The target is the MD-2-related lipid-recognition domain-containing protein from Cloeon dipterum.

Target sequence: MKYFLLLLAVAASVHATEVRPCQQGVKFAEDDVKITNCAVPPCRLRQKSKVGVEIKLKPAENIKSLTTNVFAVVFGVPLPFVGVDGTDACGNIYNADGTTKVGCPLRAGEEYVYKNAFDVLNSYPRIKVDVSWSLSDGSIFNEKVYHCFKIQSRITS

Starting minibinder: QKKLSEEYAEKQYLRFKNAFKKFVEEIEKNKGKYSKEERKEKFKIFYKLLESFILAAMEEYNQ

This is the structural model for those sequences.
């Protein structure tokens, strides 16, 4: 009996999410991304819920500033998730074990964890969307993307 | 409650404007495949999506 309860508790938070890379040129490791209650797509995005996103980062270069970019891609068209899209990500950067917020700058070769959340608002349509989540320098010109993943999702009640 | 800065609002406006531009480009890329009625239906669906995302943005920041 005790072993069944322990197995259920472990299943809730341990598995990396099966995500896809964005366009070529952005490096991607199999177990970098964890999305709350989602191991295999499509990820269910229940309206009125908050969905957590964790990304393991090991930058190839020093990073002075970081911006979160989040889009719903529908018919090949990127629609921004206002509120989380285009926001500062330095406040979302933790040390390697995810316990201490460390912020920017990030040092090349050091491990960090990015932690953020997505509010699934009731006004969002109940459709299939391809969610694009990226971390960039936020530059208007020649934007540098440090991490990017896509995940097939479904917004539901 | 997050306050909408002028800079953040401008950025989001440009991202929605880009979404519309990308949609028109997608329709144009495939115009040989779509009848006039099919294109009209796709615009209708897109406008509903755009409206929903704008309303969600307002829900986030106008509470």
């Amino acid at each position: 009996m005790k072993y069944f309860l322990l197995l259920l508790a472990v299943a809730a938070s341990v598995h990396a999410t099966e995500v896809r890379p964005c366009q070529q040129g952005v490096k991607f490791a199999e177990d970098d991304v964890k999305i709350t209650n989602c191991a295999v797509p499509p990820c269910r995005l229940r309206q009125k819920s908050k969905v957590g996103v964790e990304i393991k980062l090991k930058p190839a270069e020093n990073i002075k500033s970081l911006t979160t970019n989040v889009f719903a891609v529908v018919f090949g068209v990127p629609l921004p998730f206002v509120g989380v899209d285009g926001t500062d990500a330095c406040g979302n950067i933790y040390n390697a074990d995810g316990t201490t917020k460390v912020g920017c700058p990030l040092r090349a070769g050091e491990e960090y964890v990015y932690k953020n959340a997505f509010d699934v608002l009731n006004s969002y349509p109940r459709i299939k969307v391809d969610v694009s989540w990226s971390l960039s320098d936020g530059s208007i010109f020649n934007e540098k993307v440090y991490h990017c993943f896509k995940i097939q999702s479904r917004i539901t009640s | 409650q997050k306050k909408l800065s002028e800079e953040y609002a401008e950025k989001q406006y440009l991202r929605f404007k880009n979404a519309f531009k990308k949609f028109v480009e997608e329709i144009e890329k495939n115009k040989g495949k779509y009848s006039k009625e099919e294109r009209k239906e796709k615009f209708k669906i897109f406008y509903k999506l755009l409206e929903s995302f704008i309303l969600a943005a307002m829900e986030e920041y106008n509470q």

All structures and binding outcomes here are computed predictions, not measurements.

Round 1. What happens with Phe16Ile and Asn18Trp in the binder's first helix and Leu49Met in its second?

Result: Predicted binding is greatly reduced, so the starting design remains the parent, the best design so far. Phe16 lies across the target's Leu79, Pro80 and Val82, whereas the smaller Ile reaches only Pro80. Met49 trades the target's Val74 and Phe75 for Leu79. Trp18 settles against target Pro78, but this apparently cannot offset the lost hydrophobic coverage.

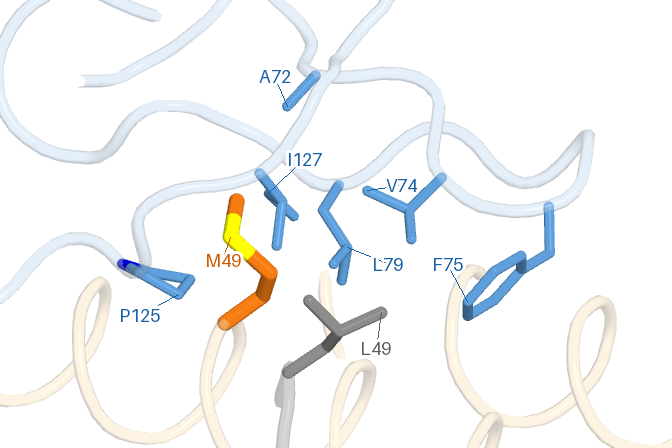
Leu49Met near target Val74, Phe75, Leu79 and Pro125, with the old side chain gray, the new one orange and target residues blue. Dashes in these pictures mark polar contacts in a single prediction; the text follows the consensus of the predictions, so the two can differ.

Round 2. How does the binder fare with Arg15Ile, Phe23Lys and Glu59Pro?

Result: It comes out far behind in the prediction, with no reliable bound arrangement. The parent's Arg15 forms a salt bridge with target Asp85 and a hydrogen bond with Asn69, neither possible for an Ile side chain. Lys23 brings charge where Phe meets target Val77, and proline may disturb the second helix.

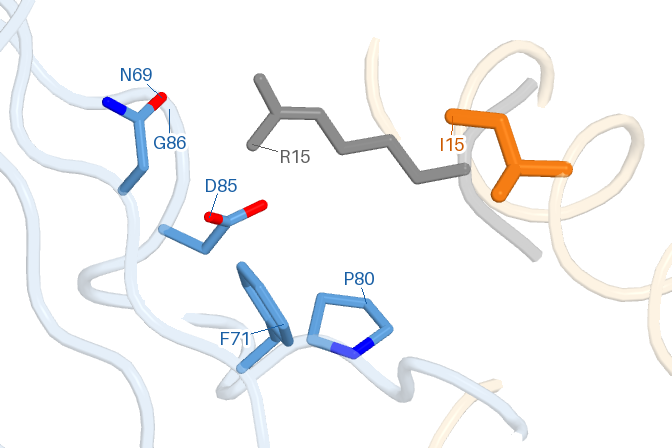
Arg15Ile with target Asn69, Phe71, Pro80 and Asp85.

Round 3. What do Phe23Tyr, Glu26Gly and Leu55Glu do?

Result: Predicted binding is sharply reduced. Tyr23 still touches target Val77 and Glu55 gains contact with Ser123, but the binder's Phe16 and Ala19 both lose target Leu79. The added hydroxyl may suit this oily surface poorly, or Gly26 may loosen the first helix.

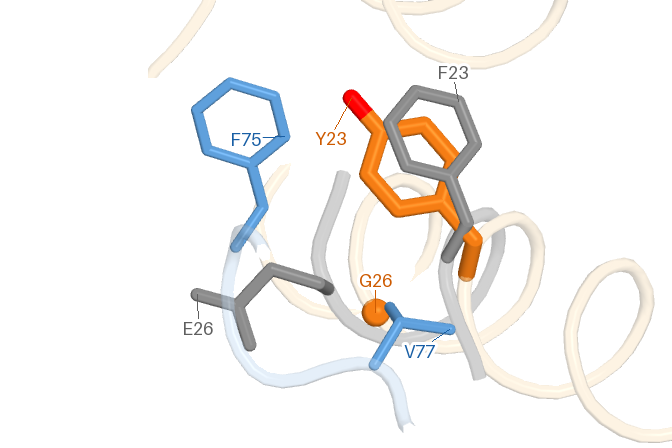
Phe23Tyr and Glu26Gly beside target Phe75 and Val77.

Round 4. What follows from Arg15Pro, Asn18Asp and Phe23Gly, all in the first helix?

Result: The variant falls far behind in the prediction and cannot be placed confidently on the target. It removes the side chains that pair with target Asp85 and cover Val77. Proline and glycine also tend to destabilize helices, so the fold itself may suffer.

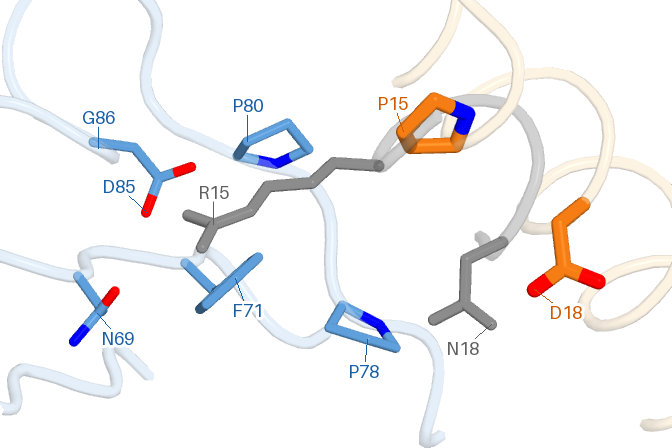
Arg15Pro and Asn18Asp near target Asn69, Pro78, Pro80 and Asp85.

Round 5. How do Arg15Lys, Phe23Arg and Glu26Tyr compare with the parent?

Result: Predicted binding is reduced. Lys15 keeps the salt bridge to target Asp85, though it no longer reaches Asn69 or Phe71. Arg23 only grazes the target's Phe75 and Val77, and Tyr26 finds no lasting partner. Replacing a hydrophobic ring with a charge at binder position 23 is a plausible cost.

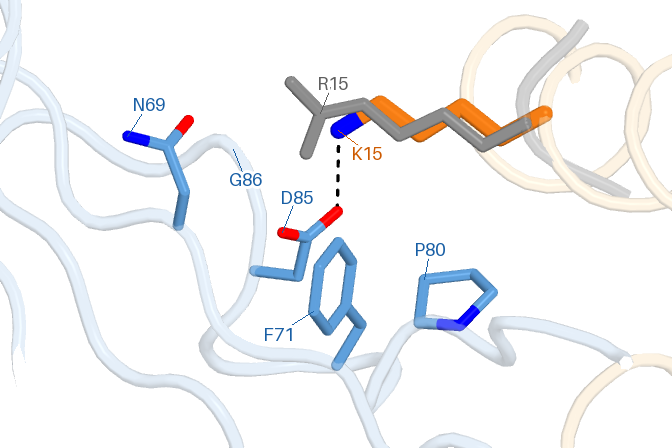
Arg15Lys with target Asn69, Phe71, Pro80 and Asp85.

Round 6. What is the effect of Gln12Arg, Lys22Val and Phe53Trp?

Result: Predicted binding is essentially unchanged, and the parent is kept. Trp53, in the second helix, covers much the same target patch as Phe, including Ala72, Leu79, Tyr124 and Pro125, and adds a hydrogen bond to the Pro80 backbone. Arg12 gives up Gln's hydrogen bonds to target Asp85, and Val22 loses Val77. Gains and losses may cancel.

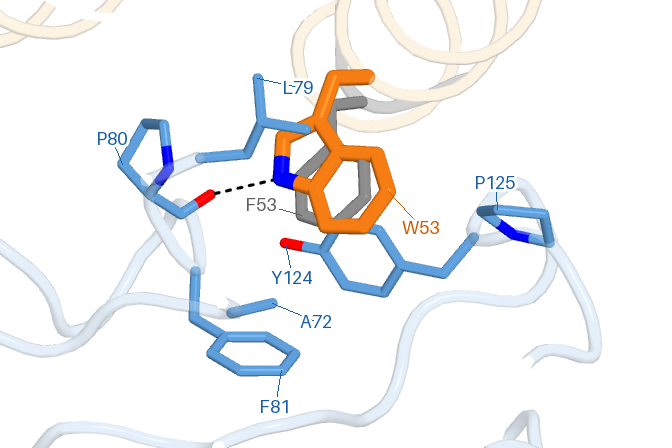
Phe53Trp among target Ala72, Leu79, Pro80, Phe81, Tyr124 and Pro125.

Round 7. Where do Gln12Glu, Glu26Arg and Leu50Asn leave the design?

Result: They leave it far behind in the prediction, without a dependable binding position. Glu12 puts a negative charge where Gln hydrogen-bonds to target Asp85. Positions 26 and 50 have only marginal target contact in the parent, but polar Asn50 could weaken the binder's own core. The effects cannot be separated.

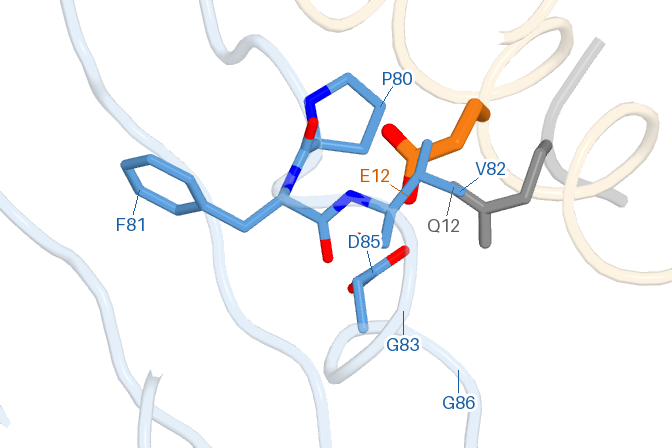
Gln12Glu, with the variant laid onto the parent's pose, near target Val82, Gly83 and Asp85.

Round 8. What happens when Arg15Lys is combined with Glu26Asn and Glu60Ile?

Result: Predicted binding is improved, and this variant becomes the parent. Glu60, late in the second helix, sits near the target's like-charged Asp119; Ile removes that pairing and rests against Gly83 and Leu121. Lys15 holds the salt bridge to target Asp85, while Asn26 stays peripheral. Position 60 offers the likeliest explanation, though it is not tested alone.

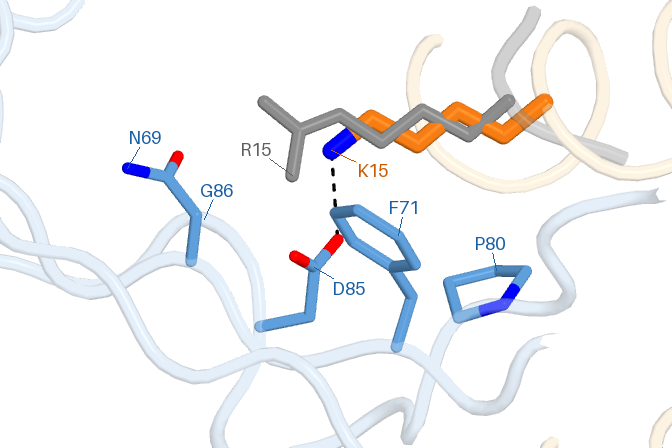
Arg15Lys beside target Pro80 and Asp85, with Asn69 and Phe71 nearby.

Round 9. How does the new parent respond to Tyr8Phe, Phe16Gln and Phe53Gln?

Result: Predicted binding is greatly reduced, and no trustworthy complex emerges. Phe8 lacks the hydroxyl of Tyr, a residue that hydrogen-bonds to the backbone of target Gly83 and Asp85. The glutamines replace rings that cover the target's Leu79 to Val82 stretch, probably stripping out the hydrophobic centre of the interface.

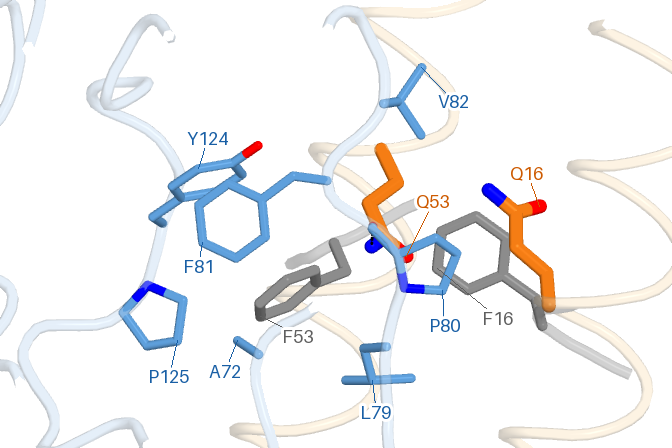
Phe53Gln and Phe16Gln around target Leu79, Pro80, Val82 and Tyr124.

Round 10. What comes of Gln1Glu at the binder's tip, with Phe46Tyr and Glu59Asn in the second helix?

Result: In the prediction, this variant lands far behind. Tyr46 keeps target Val77 and adds Leu79, while Glu1 and Asn59 have no stable contact. The binder's Phe53 loses target Pro125, and its Ile60 loses Leu121. Placing a hydroxyl among nonpolar side chains may be costly despite the added contact.

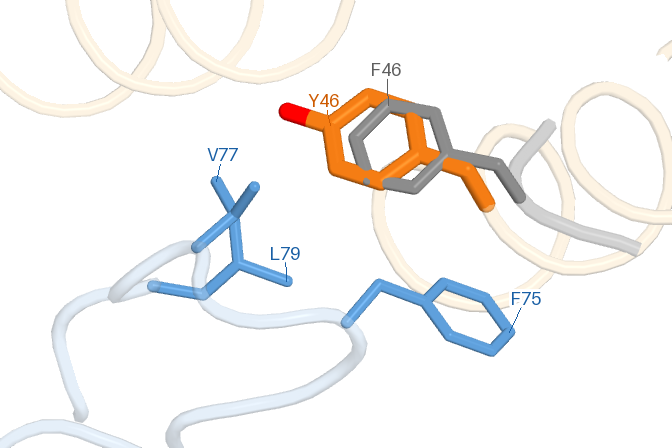
Phe46Tyr near target Phe75, Val77 and Leu79.

Round 11. What do Asn26Leu, Leu49Ile and Leu55Lys bring?

Result: The variant comes out ahead in the prediction, and all three substitutions pass into the new parent. Ile49 keeps target Val74 and exchanges Phe75 and Leu79 for Ile127. Lys55 lies against target Ser123, which Leu only brushes, and Leu26 remains at the edge. A better fit for branched Ile, a more polar rim or Leu's preference for helices could each contribute.

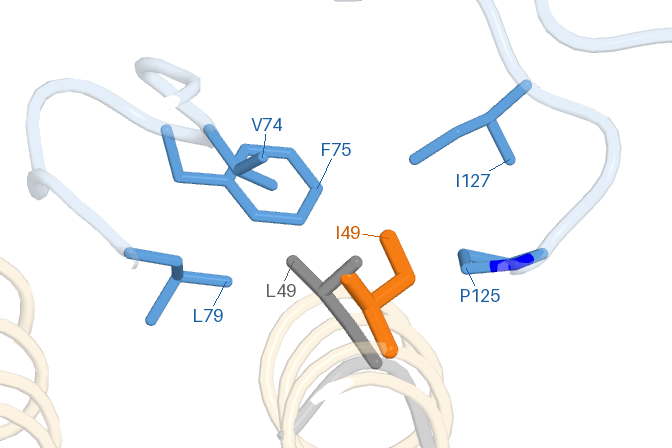
Leu49Ile among target Val74, Phe75, Leu79 and Ile127.

Round 12. How do Gln1Met, Leu4Ile and Lys22Met affect the design?

Result: Predicted binding stays about level, so none is adopted. Met1 and Ile4, in the binder's opening loop, make no lasting target contact. Met22 retains Lys's contact with target Val77 and adds Pro78, with no evident benefit.

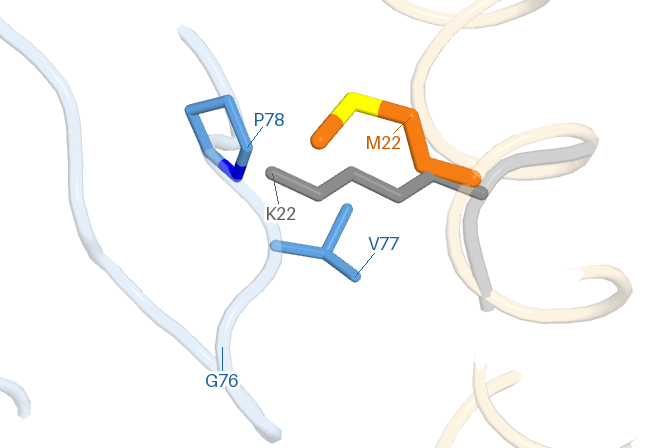
Lys22Met beside target Gly76, Val77 and Pro78.

Round 13. What if Gln1Met and Leu4Ile come with Ala56Val instead?

Result: Predicted binding is effectively unchanged, and the parent stays. The loop residues remain largely clear of the target. Val56 extends Ala's contact with target Tyr124 to Leu121 and Ser123, so there seems to be room here but little reward for filling it.

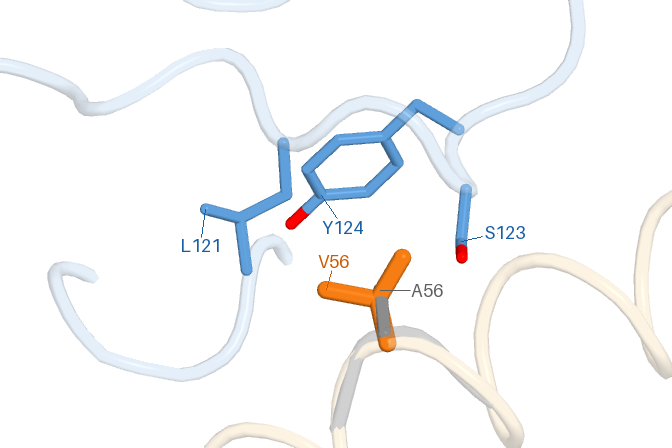
Ala56Val against target Leu121, Ser123 and Tyr124.

Round 14. What is the outcome of Gln12Glu, Ala56Gly and Ile60Leu?

Result: The variant draws level in the prediction and is not carried forward. Glu12 swaps a hydrogen bond to target Asp85 for a like-charge encounter. Gly56 loses target Tyr124 but forms a backbone hydrogen bond with Ser123, and Leu60 stays in hydrophobic contact, with target Val82 and Leu121. Glu12 is tolerated here, which suggests it is not the sole problem in round 7.

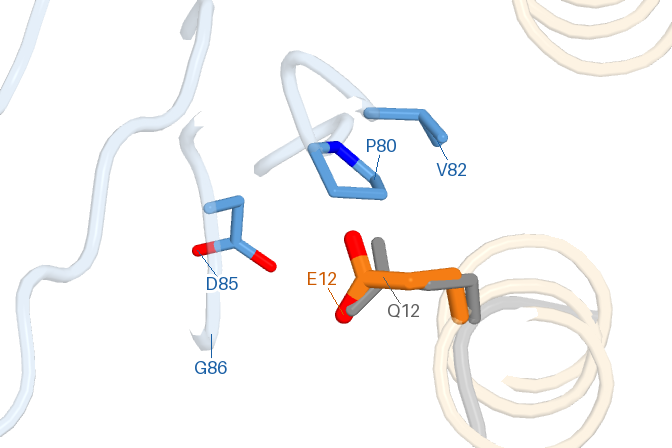
Gln12Glu near target Pro80, Val82 and Asp85.

Round 15. How does the parent take Phe46Tyr, Ile49Leu and Ile60Lys?

Result: Predicted binding is greatly reduced. The contacts do not explain why: Tyr46 keeps target Phe75 and Val77, Leu49 adds Pro125, and Lys60 even gains a salt bridge with Asp119. Burying a hydroxyl or a charge may cost more than it returns. Both variants carrying Tyr46 trail badly.

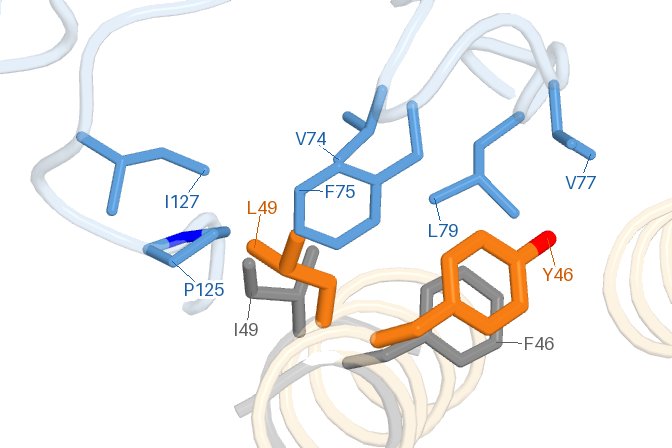
Ile49Leu and Phe46Tyr near target Val74, Phe75, Val77 and Ile127.

Round 16. What do Phe23Tyr, Ile49Arg and Ile60Glu produce?

Result: This design finishes far behind in the prediction, and it shifts on the target. Tyr23 loses the target's Phe75 and Val77, while Arg49 leaves Val74 and Ile127. Glu60 finds hydrogen bonds to target Asn122 and Ser123, but these apparently cannot replace the hydrophobic contacts.

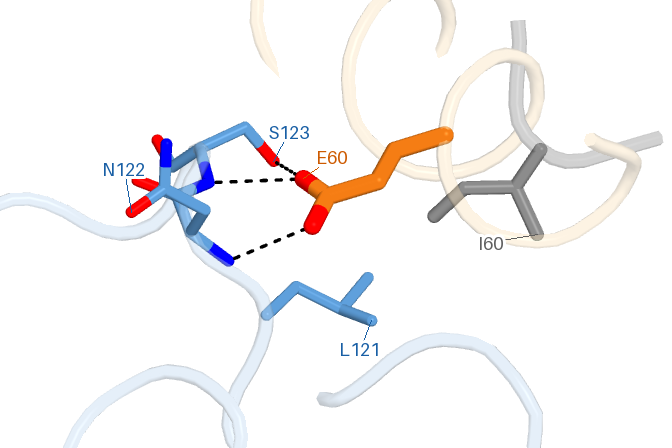
Ile60Glu near target Leu121, Asn122 and Ser123, with the parent laid onto the new pose.

Round 17. What about Lys55Trp, Ala57Thr and Glu59Tyr in the second helix?

Result: Predicted binding is reduced. In the parent, Lys55 touches target Ser123 and Glu59 hydrogen-bonds to it; neither aromatic replacement holds a steady contact. Thr57 keeps Ala's contact with target Val82. This polar edge seems a poor match for bulky rings.

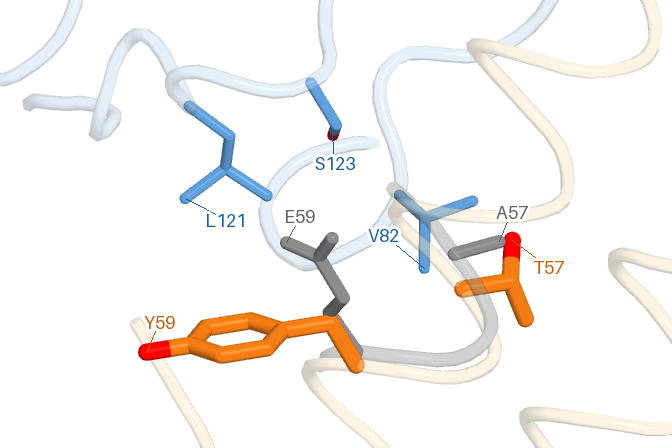
Ala57Thr and Glu59Tyr near target Val82, Leu121 and Ser123.

Round 18. How does the binder fare with Lys2Leu, Lys15Arg and Phe53Val?

Result: It comes out far behind in the prediction. Leu2 gains contact with target Gly83, and Arg15 recovers Asn69 and Phe71 while keeping the Asp85 salt bridge. Val53, however, only skims target Pro80, abandoning the broad patch that Phe fills from Ala72 to Pro125. That vacancy is the likeliest cause.

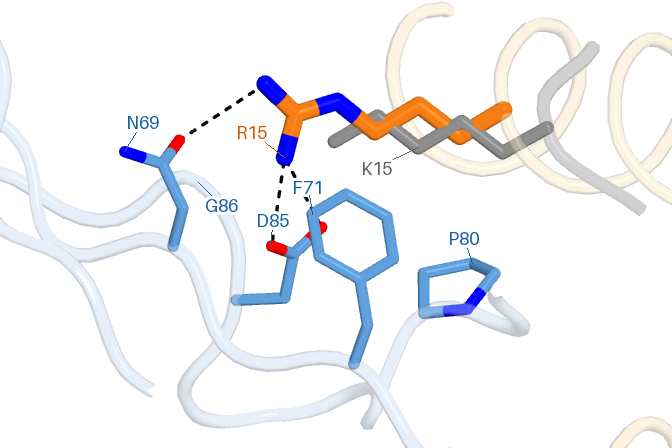
Lys15Arg with target Asn69, Phe71, Pro80 and Asp85.

The best design overall comes from round 11. It differs from the start by Arg15Lys, Glu26Leu, Leu49Ile, Leu55Lys and Glu60Ile. Its predicted binding is greatly improved over the start, and its interface is modelled with confidence.

Final minibinder: QKKLSEEYAEKQYLKFKNAFKKFVELIEKNKGKYSKEERKEKFKIFYKILESFIKAAMEIYNQ

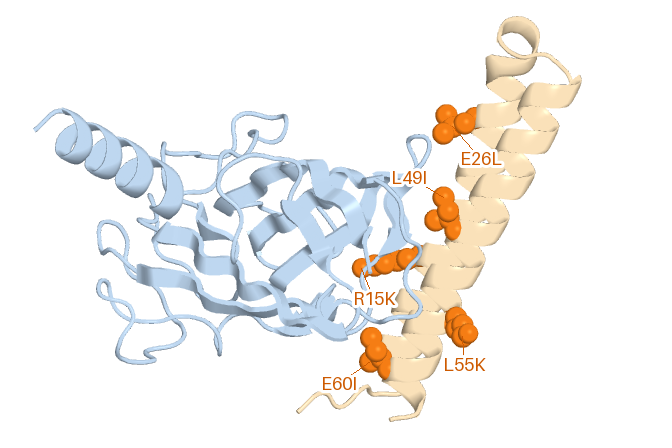
The whole final complex, with the target pale blue, the binder pale orange and side chains that differ from the start as orange spheres.

The predictions favor a hydrophobic centre with polar residues around it, although substitutions always come in groups and individual roles are inferred. Binder position 53 suits a large aromatic, Phe or possibly Trp, against target Ala72, Leu79, Tyr124 and Pro125. Phe16 covers target Pro80 and Val82, Phe23 and Phe46 cover Phe75 and Val77, and Ile49 meets Val74 and Ile127. Position 60 does best with Ile or Leu beside target Leu121.

Around that centre, the favored design has a positive residue at binder position 15 paired with target Asp85, Tyr8 bonding to the neighbouring target backbone, and Lys55 and Glu59 beside target Ser123. Binder positions 1, 4, 12, 22 and 56 appear more forgiving. The predictions argue against shrinking the central rings, adding hydroxyls at 23 or 46, placing charges at 23, 49 or 60, and putting proline in the helices.